# A nanobody against an immunity protein 40 domain

The surface this nanobody covers combines several strands, a neighbouring helix and loops rich in acidic residues. It belongs to an immunity protein 40 domain-containing protein from Gammaproteobacteria.

Target sequence: MTEADLISLFNDKGVFCGSEFIVNRAYCGDFLQASKSAGFAVIGIEGFYLLKDGSLKPNLDEIADFSDIEDVNNFGEYIEACFKAANRFVVNMNSNGESDGYCFTLTDLES

Starting nanobody: QVQLQESGGGLVQAGGSLRLSCAASGRTSVIALMGWFRQAPGKEREFVAAVSRRLPRTYYADSVKGRFTISRDNAKNTVFLQMNSLKPEDTAVYYCAGLDDRDYENFKNRWVYWGKGTQVTVSS

Computed backbone of the complex, before any changes:
């Protein structure tokens, strides 16, 4: 499954801004689970506001970079470590986040 | 301890260009994003542009999209802001800023590293 294939499962649950897909906040937990199941490590999450004119504005307070997580022995463990960090972000987002949607940065074994 | 040092500000006529630089030193590994904010007299500080240190991500305020380009040189821990098609409303003090990598679970006050600022003045 490619990243494009994964995103296509969420077509009605997010929006494109240029080449970037922004997942509606209500579906970020589902997207995170689907990303892991598809064999992707989630290495970054970035929040966005949806403005009244339909444009997207980055939320500079809601940005996370998990890409240099260490103490893993293989890519499967890397996926799990990134998932744990990303899940803590999503849980905090649900309670304290102000963004309307989030962009996920994914990597796989081929990267 | 992180230090940010801006350079490249100055006076330019409308329609002109300037290139700002920001060099980071010290414990730069704690910075997730480096970028630029600006503050005109009597106005609140506003975001201009940022780039991730490790991810392929750049961010722009709508007011500068298409005119400003942010880039980085990771070997030198330096970011650049190429400012083209400058307008008088771009006149401000431009501050280099860094987002703390370690505090992503606290959604407030993560932009904690700041330079002293460099003045950009665009005359009509």
């Amino acid at each position: 499954m490619t990243e494009a294939d994964l995103i296509s499962l969420f077509n009605d649950k997010g929006v494109f801004c240029g080449s970037e897909f922004i997942v509606n906040r209500a579906y970020c937990g589902d997207f995170l689970q689907a990303s892991k199941s598809a064999g992707f490590a989630v290495i970054g999450i970035e929040g966005f506001y949806l403005l009244k004119d339909g444009s997207l504005k980055p939320n500079l307070d809601e940005i996370a970079d998990f890409s240099d997580i260490e103490d893993v022995n293989n890519f499967g463990e890397y996926i799990e470590a990134c998932f744990k960090a990303a899940n803590r972000f999503v849980v905090n987002m649900n309670s304290n986040g102000e963004s309307d949607g989030y962009c996920f940065t994914l990597t796989d074994l081929e990267s | 301890q992180v230090q940010l040092q801006e350079s490249g500000g100055g006076l330019v006529q409308a329609g002109g260009s300037l290139r700002l630089s920001c060099a980071a030193s010290g414990r730069t590994s704690v910075i997730a994003l480096m970028g630029w904010f600006r503050q005109a007299p009597g106005k609140e500080r506003e975001f201009v542009a940022a780039v991730s240190r490790r991810l392929p991500r750049t961010y722009y305020a709508d007011s500068v999209k298409g005119r400003f380009t942010i880039s980085r040189d990771n070997a030198k821990n330096t970011v650049f802001l190429q400012m083209n098609s400058l307008k008088p409303e771009d006149t401000a003090v431009y501050y280099c800023a860094g987002l703390d990598d370690r505090d992503y679970e606290n959604f407030k006050n993560r932009w904690v590293y700041w330079g002293k600022g460099t003045q950009v003045t665009v005359s009509s």

Residues are numbered sequentially along each chain, not by an antibody scheme. All structures here are computed, and each mutation's effect is inferred from how a predictive model rates the interface, not from measurement. Every variant is made from, and compared with, the working design, the strongest candidate up to that point. Mutations are always in the binder.

## E105L

Once E105L is introduced, the nanobody is predicted to become a tighter binder. Glu105, in CDR3, forms a salt bridge with Arg88 on the target's helix. Leucine gives that up but still rests against Arg88, keeps the backbone hydrogen bond to the target's Asn92 and now leans on that residue too. Nonpolar contact may be worth more here than an ion pair, which must compete with water. Leu105 enters the working design.

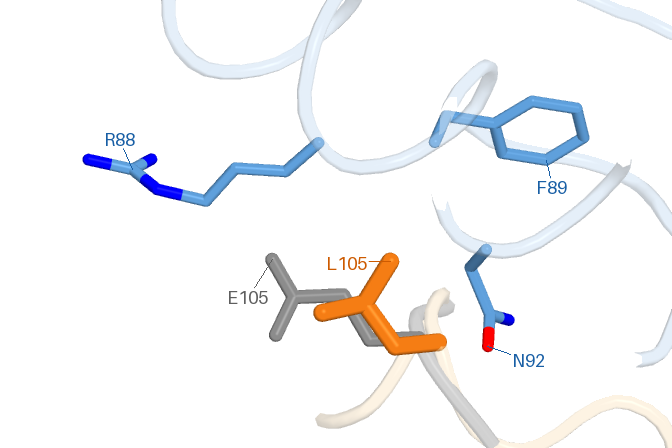
E105L beside Arg88, Phe89 and Asn92, with the old side chain gray, the new one orange and the target's residues blue. Only one of the repeated predictions is pictured each time, with dashes for its possible hydrogen bonds; the text goes by what most predictions agree on, which may be fewer bonds.

## T28I/L105E

Against the working design, T28I/L105E is predicted to leave the nanobody a poorer binder. Position 28, in CDR1, has no lasting contact with the target as either residue. Glu105 recovers its salt bridge to the target's Arg88 but loses the packing against Asn92. Since this undoes the previous gain, the reversion is the likelier cause.

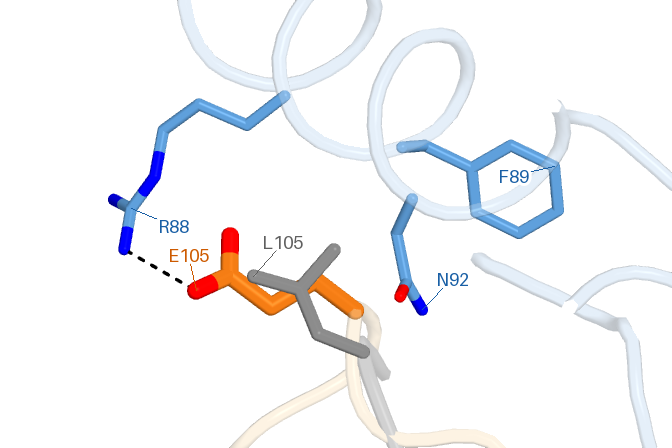
L105E near the target's Arg88, Phe89 and Asn92.

## L55K/P56L

The computed result for L55K/P56L is much weaker binding. In CDR2, Leu55 lies against the target's Ile43 and Asp65, whereas lysine leaves them for the target's Thr105. Position 56 stays clear of the target. The binder's Arg54 loses its salt bridge to Asp65, although its neighbour Arg53 gains one to Asp68. Lost hydrophobic contact could be responsible, as could removing a proline that shapes the loop.

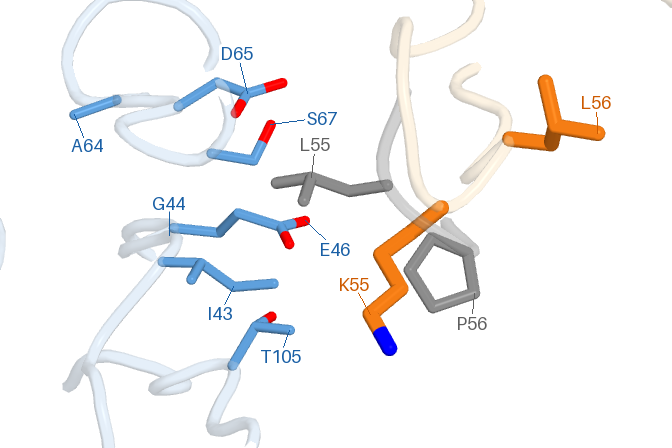
L55K/P56L with the target's Ile43, Asp65 and Thr105.

## R57Y/L99Y

With R57Y/L99Y, the model predicts a tighter binder than the working design. Arg57, in CDR2, forms salt bridges with the target's Glu20 and Glu46. Tyrosine sacrifices these, but keeps the packing against Glu46 and the hydrogen bond to the target's Thr105, and also reaches Ile63.

In CDR3, Leu99 only grazes the target, whereas Tyr99 lies against its Asp61 and Ile63 and hydrogen-bonds to their backbone. Both tyrosines offer a broad ring with a polar tip, and either could supply the gain. Both are carried forward.

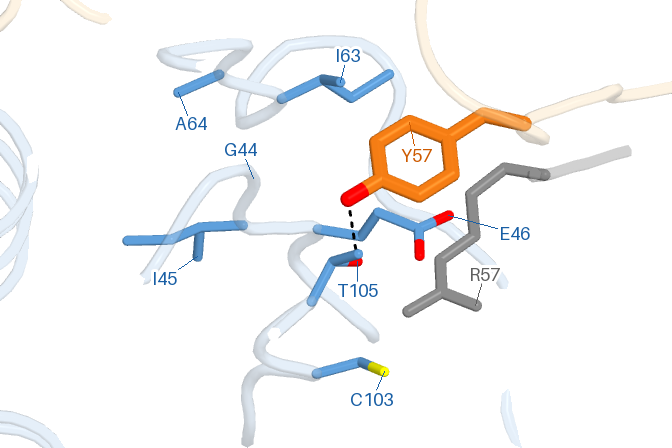
R57Y among the target's Gly44, Glu46, Ile63 and Thr105.

## Y57S

One would expect the Y57S variant to bind much more weakly than the working design. Serine hydrogen-bonds to the target's Glu46, but gives up the ring's packing against Glu46 and Ile63 and the bond to the target's Thr105. A hydroxyl alone seems insufficient without a side chain large enough to span these strands.

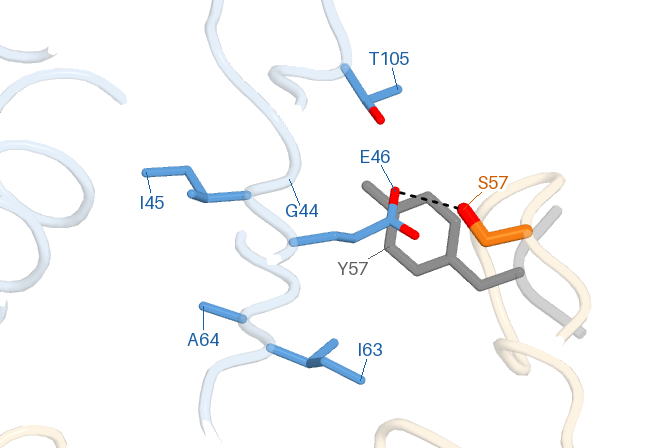
Y57S facing the target's Glu46, Ile63 and Thr105.

## Y59W/Y104K

Once Y59W/Y104K is introduced, predicted binding becomes far weaker. Tyr59, in CDR2, hydrogen-bonds to the target's Glu46 and covers Pro58, Leu60 and Ile63. Tyr104, in CDR3, sits against the target's Phe66, Arg88 and Phe89. The model cannot place this variant reliably, so its new contacts are unknown. Tryptophan may be too bulky, or lysine ill-suited to aromatic neighbours.

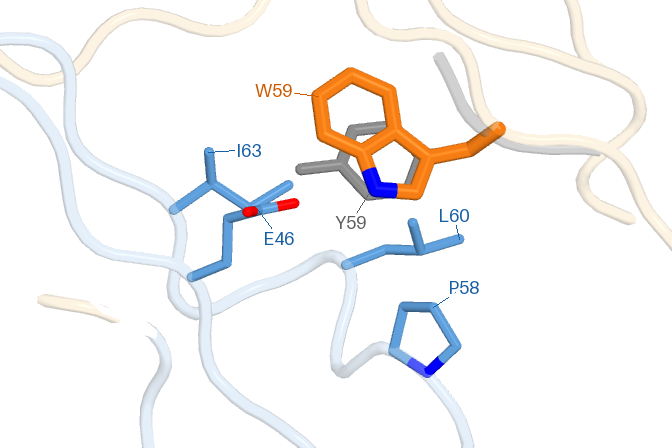
Y59W, laid onto the earlier design's pose, near the target's Glu46, Pro58, Leu60 and Ile63.

## F107G

Against the working design, F107G is predicted to leave binding about unchanged. Phe107, in CDR3, touches the target's Glu62, Phe89, Asn92, Met93 and Gly97, while glycine merely brushes Asn92 and Met93. The contacts do not explain this tolerance, a reminder that a well-surrounded side chain can be dispensable. The working design retains phenylalanine.

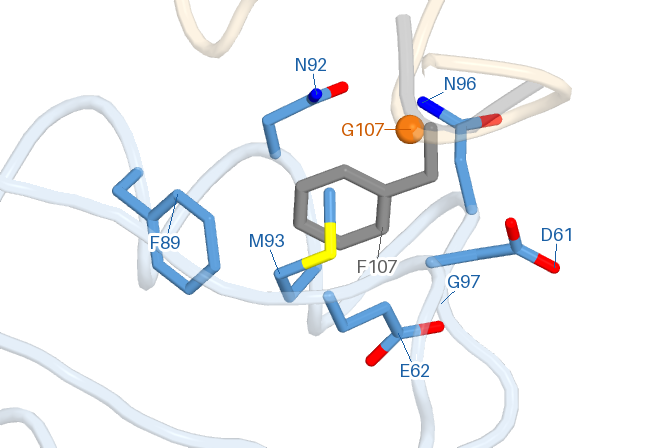
F107G beside the target's Glu62, Phe89, Asn92, Met93 and Gly97.

## L33F/L105N

For L33F/L105N, the computation gives much weaker binding. Leu33, in CDR1, touches the target's Ile63, and phenylalanine extends this to Ala64 and Asp65. Asn105 loses what had become only a light contact with the target's helix. Meanwhile the binder's Tyr57, Tyr104 and Phe107 lose contact with Ile63, Phe66 and Phe89, respectively. The larger ring may displace other parts of the binder, though the asparagine could also contribute.

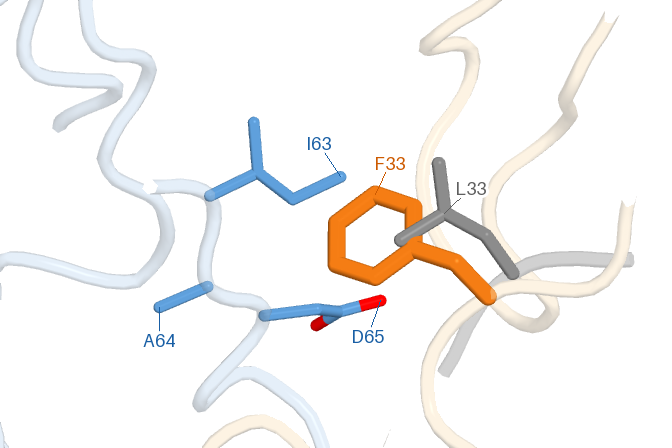
L33F against the target's Ile63, Ala64 and Asp65.

## Y99V

Y99V yields a nanobody predicted to hold the target more loosely than the working design does. Valine makes no persistent contact, so the packing and backbone hydrogen bonds at the target's Asp61 and Ile63 disappear. Tyrosine's reach and hydroxyl probably both matter, since a short aliphatic side chain supplies neither.

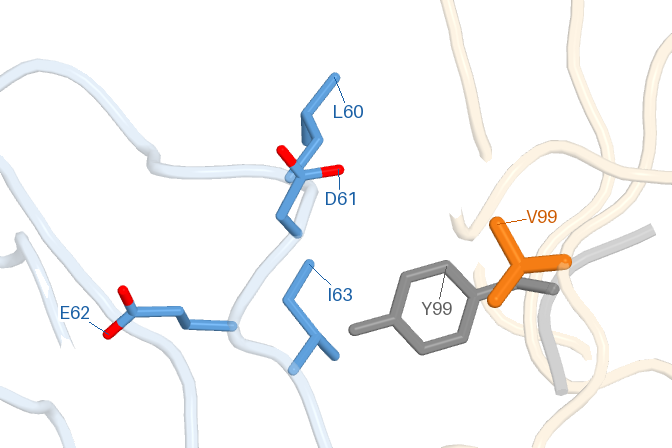
Y99V near the target's Leu60, Asp61 and Ile63.

## D101K

One would expect D101K to bind more weakly than the working design. Asp101, in CDR3, touches the target's Ala64 and hydrogen-bonds to the backbone of Asp65. Lysine trades these for a salt bridge with the target's Asp68, and the binder's Arg54 loses its packing against Asp65. Although a positive charge looks attractive near these acids, it apparently does not repay the lost close contacts.

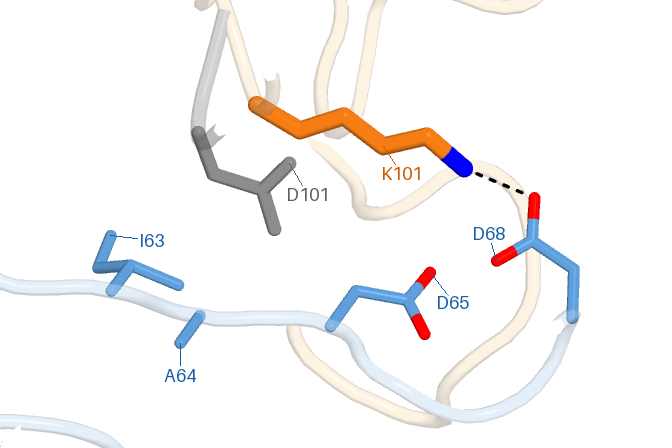
D101K with the target's Ala64, Asp65 and Asp68.

## T28I/A32L

Once T28I/A32L is introduced, the modelled binding becomes tighter. In CDR1, Ala32 scarcely reaches the target's Asp65, while leucine lies along Ile63, Ala64 and Asp65. The binder's Leu33 gives up its contact with Ile63, and Tyr99 gains contact with the target's Leu60. Ile28 stays away from the interface, so better filling by Leu32 is the likelier explanation, although it is not tested alone. Both mutations join the working design.

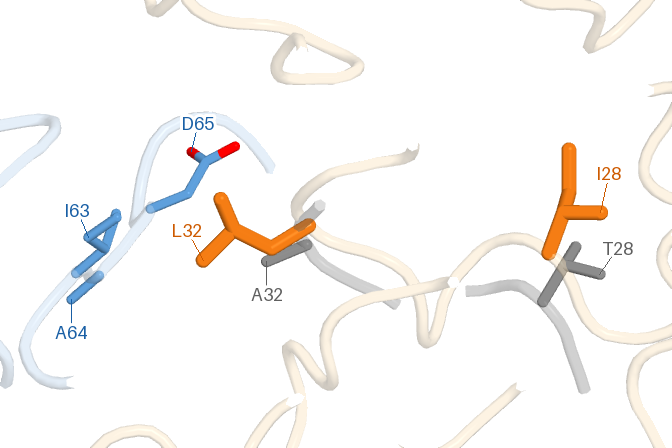
T28I/A32L, with the target's Ile63, Ala64 and Asp65 drawn.

## L105V/R110H

Against the working design, L105V/R110H is predicted to make a far poorer binder. Valine loses leucine's contacts with the target's Arg88 and Asn92, forming a backbone hydrogen bond to Asn96 instead. Arg110, also in CDR3, hydrogen-bonds to the backbone of the target's Asp61 and Ile63, whereas histidine only skims Asp61. Both replacements have less reach, and either could account for the loss.

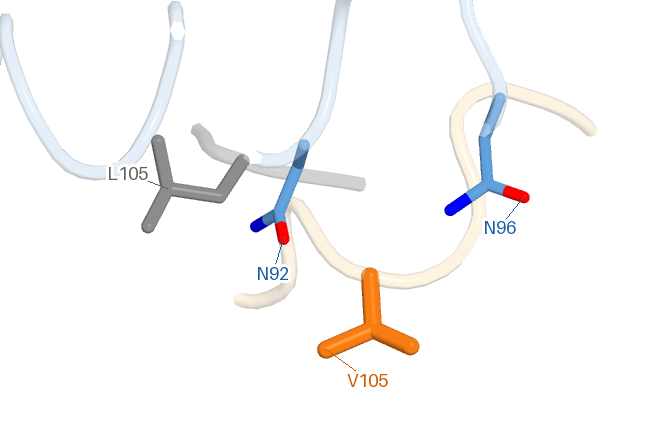
L105V near the target's Asn92 and Asn96, with the old binder laid onto the new pose.

## Y59S

Computed for Y59S alone, binding is much weaker, and no dependable arrangement of the complex emerges. Serine retains a hydroxyl but is presumably too short to replace tyrosine's hydrogen bond to the target's Glu46. It also has no ring to cover Pro58, Leu60 and Ile63. This suggests that Tyr59 anchors the interface.

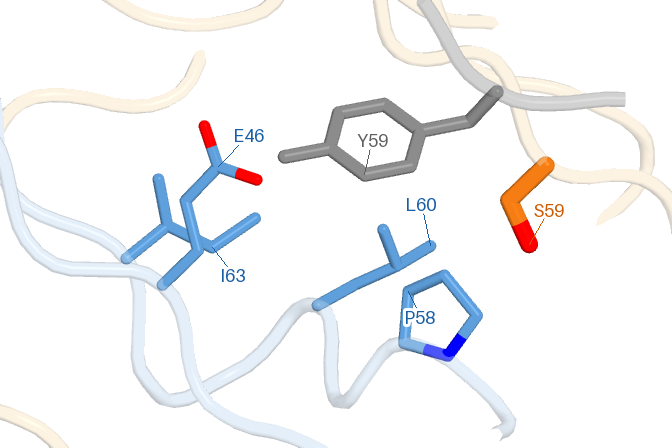
Y59S facing the target's Glu46, Pro58, Leu60 and Ile63.

## R54S

With R54S, the resulting nanobody is predicted to be a much looser binder than the working design. Arg54, in CDR2, forms salt bridges with the target's Asp65 and Asp68 and a hydrogen bond to Ser67. Serine manages only a hydrogen bond to Asp68. The binder's Arg53 picks up a salt bridge to Asp68 without rescuing the result, so the placement of the positive charge seems to matter.

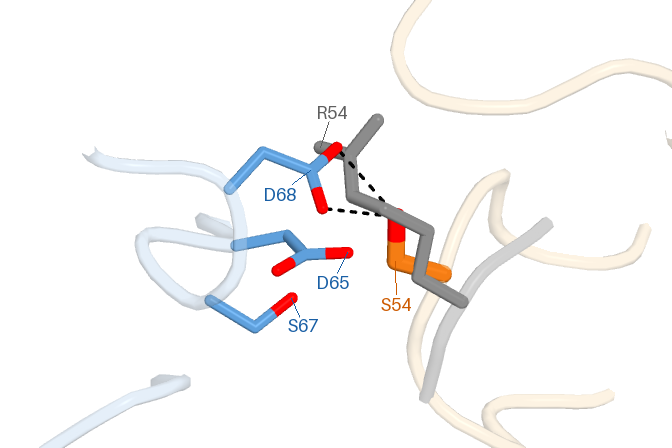
R54S beside the target's Asp65, Ser67 and Asp68.

## L105A/K108R

One would expect L105A/K108R to bind more weakly than the working design. Ala105 loses the contact with the target's Arg88 and only grazes Asn92 and Asn96. Lys108, in CDR3, pairs with the target's Glu98, but arginine drops that salt bridge and lightly touches Asp61. Conserving a charge need not conserve its interaction, though the two losses cannot be weighed separately.

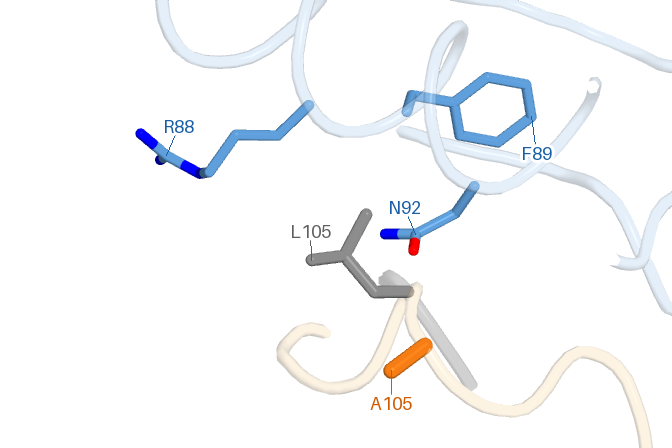
L105A near the target's Arg88, Phe89 and Asn92.

## L55I/Y57F

Once L55I/Y57F is introduced, the nanobody becomes a far weaker binder in the prediction, and its position on the target is uncertain. Phe57 lacks the hydroxyl available for hydrogen bonding to the target's Thr105. Isoleucine branches closer to the backbone than leucine and may fit poorly against the target's Ile43 and Asp65. Both changes look conservative, but at least one, or their combination, is costly.

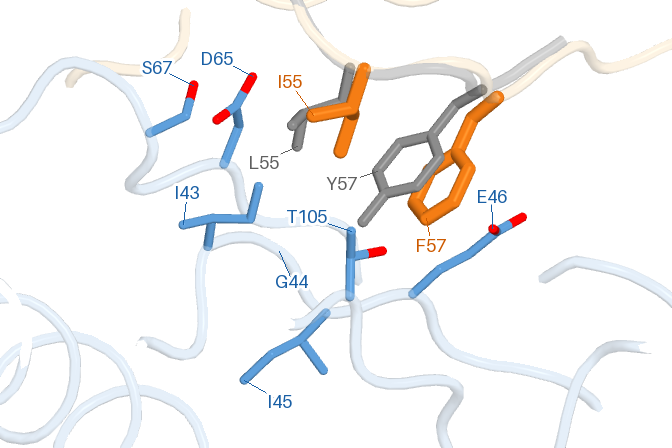
L55I/Y57F with the target's Ile43, Glu46, Asp65 and Thr105.

## L55W/Y59S

Against the working design, L55W/Y59S is predicted to give a much poorer binder, again without a trustworthy placement. Tryptophan puts a large ring where leucine meets the target's Ile43 and Asp65, and serine removes the ring covering Pro58, Leu60 and Ile63. Y59S is already enough to produce this outcome, so little can be concluded about Trp55.

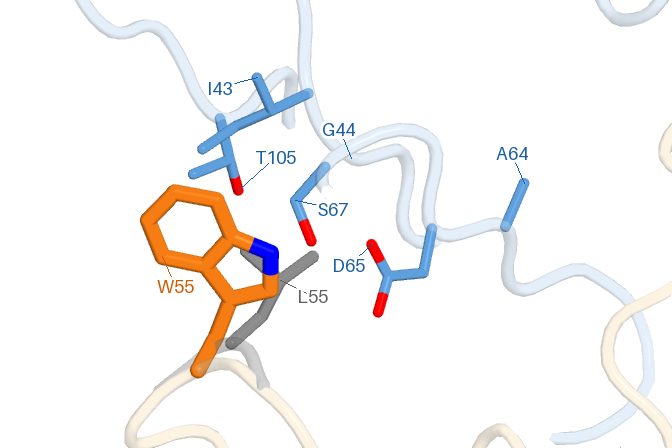
L55W, laid onto the earlier design's pose, near the target's Ile43, Asp65 and Thr105.

## Y104I

The computed outcome for Y104I is weaker binding. Tyr104 contacts the target's Ala64, Phe66, Ala85 and Phe89 and hydrogen-bonds to the backbone of Ala85. Isoleucine keeps only the phenylalanine contacts, and the binder's Tyr99 also loses its hold on Ile63. Hydrophobicity seems to meet only part of this site's needs, with tyrosine adding reach and a hydrogen bond.

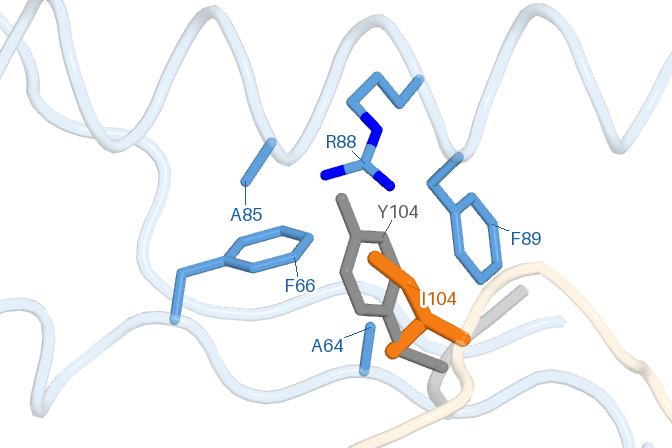
Y104I among the target's Ala64, Phe66, Ala85 and Phe89.

## The final design

The best design overall carries T28I/A32L/R57Y/L99Y/E105L. It is predicted to bind far better than the starting nanobody, and its interface is modelled with confidence.

Final sequence: QVQLQESGGGLVQAGGSLRLSCAASGRISVILLMGWFRQAPGKEREFVAAVSRRLPYTYYADSVKGRFTISRDNAKNTVFLQMNSLKPEDTAVYYCAGYDDRDYLNFKNRWVYWGKGTQVTVSS

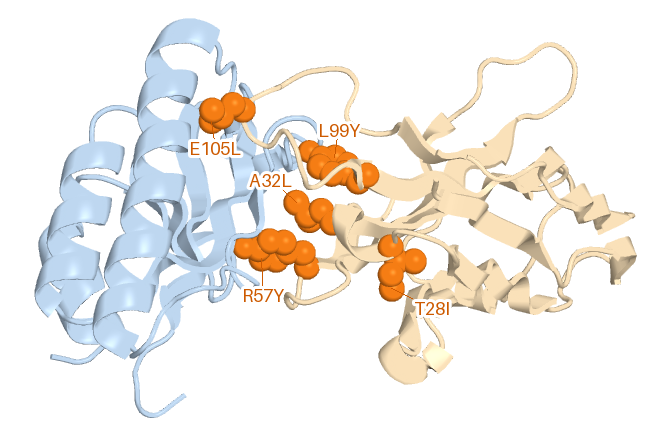
The whole final complex, with the target pale blue, the binder pale orange and side chains that differ from the start as orange spheres.

## What this target wants from a binder

The predictions favor a binder that closely covers the target's Ile63 and its neighbours. Tyrosines at binder positions 57, 59 and 99 combine that packing with hydrogen bonds to the target's Thr105, Glu46 and the backbone from Leu60 to Ile63, respectively. Tyr104 plays a similar part near the target's Phe66, Ala85 and Phe89. Smaller replacements weaken predicted binding at each position, most severely at 57 and 59.

The predictions also favor arginine at binder position 54, facing the target's Asp65 and Asp68, and leucine over glutamate at 105, against the helix. Leucine at 32 appears helpful. Leu33, Leu55, Lys108 and Arg110 are prudent to keep, although they are changed only alongside other residues. Phe107 seems dispensable, and Ile28 has no demonstrated role.

The changes to avoid are shrinking the tyrosines, removing Arg54 and placing lysine at binder position 101. On this acidic surface, the predictions favor close fit and well-placed hydrogen bonds over adding salt bridges wherever one can form.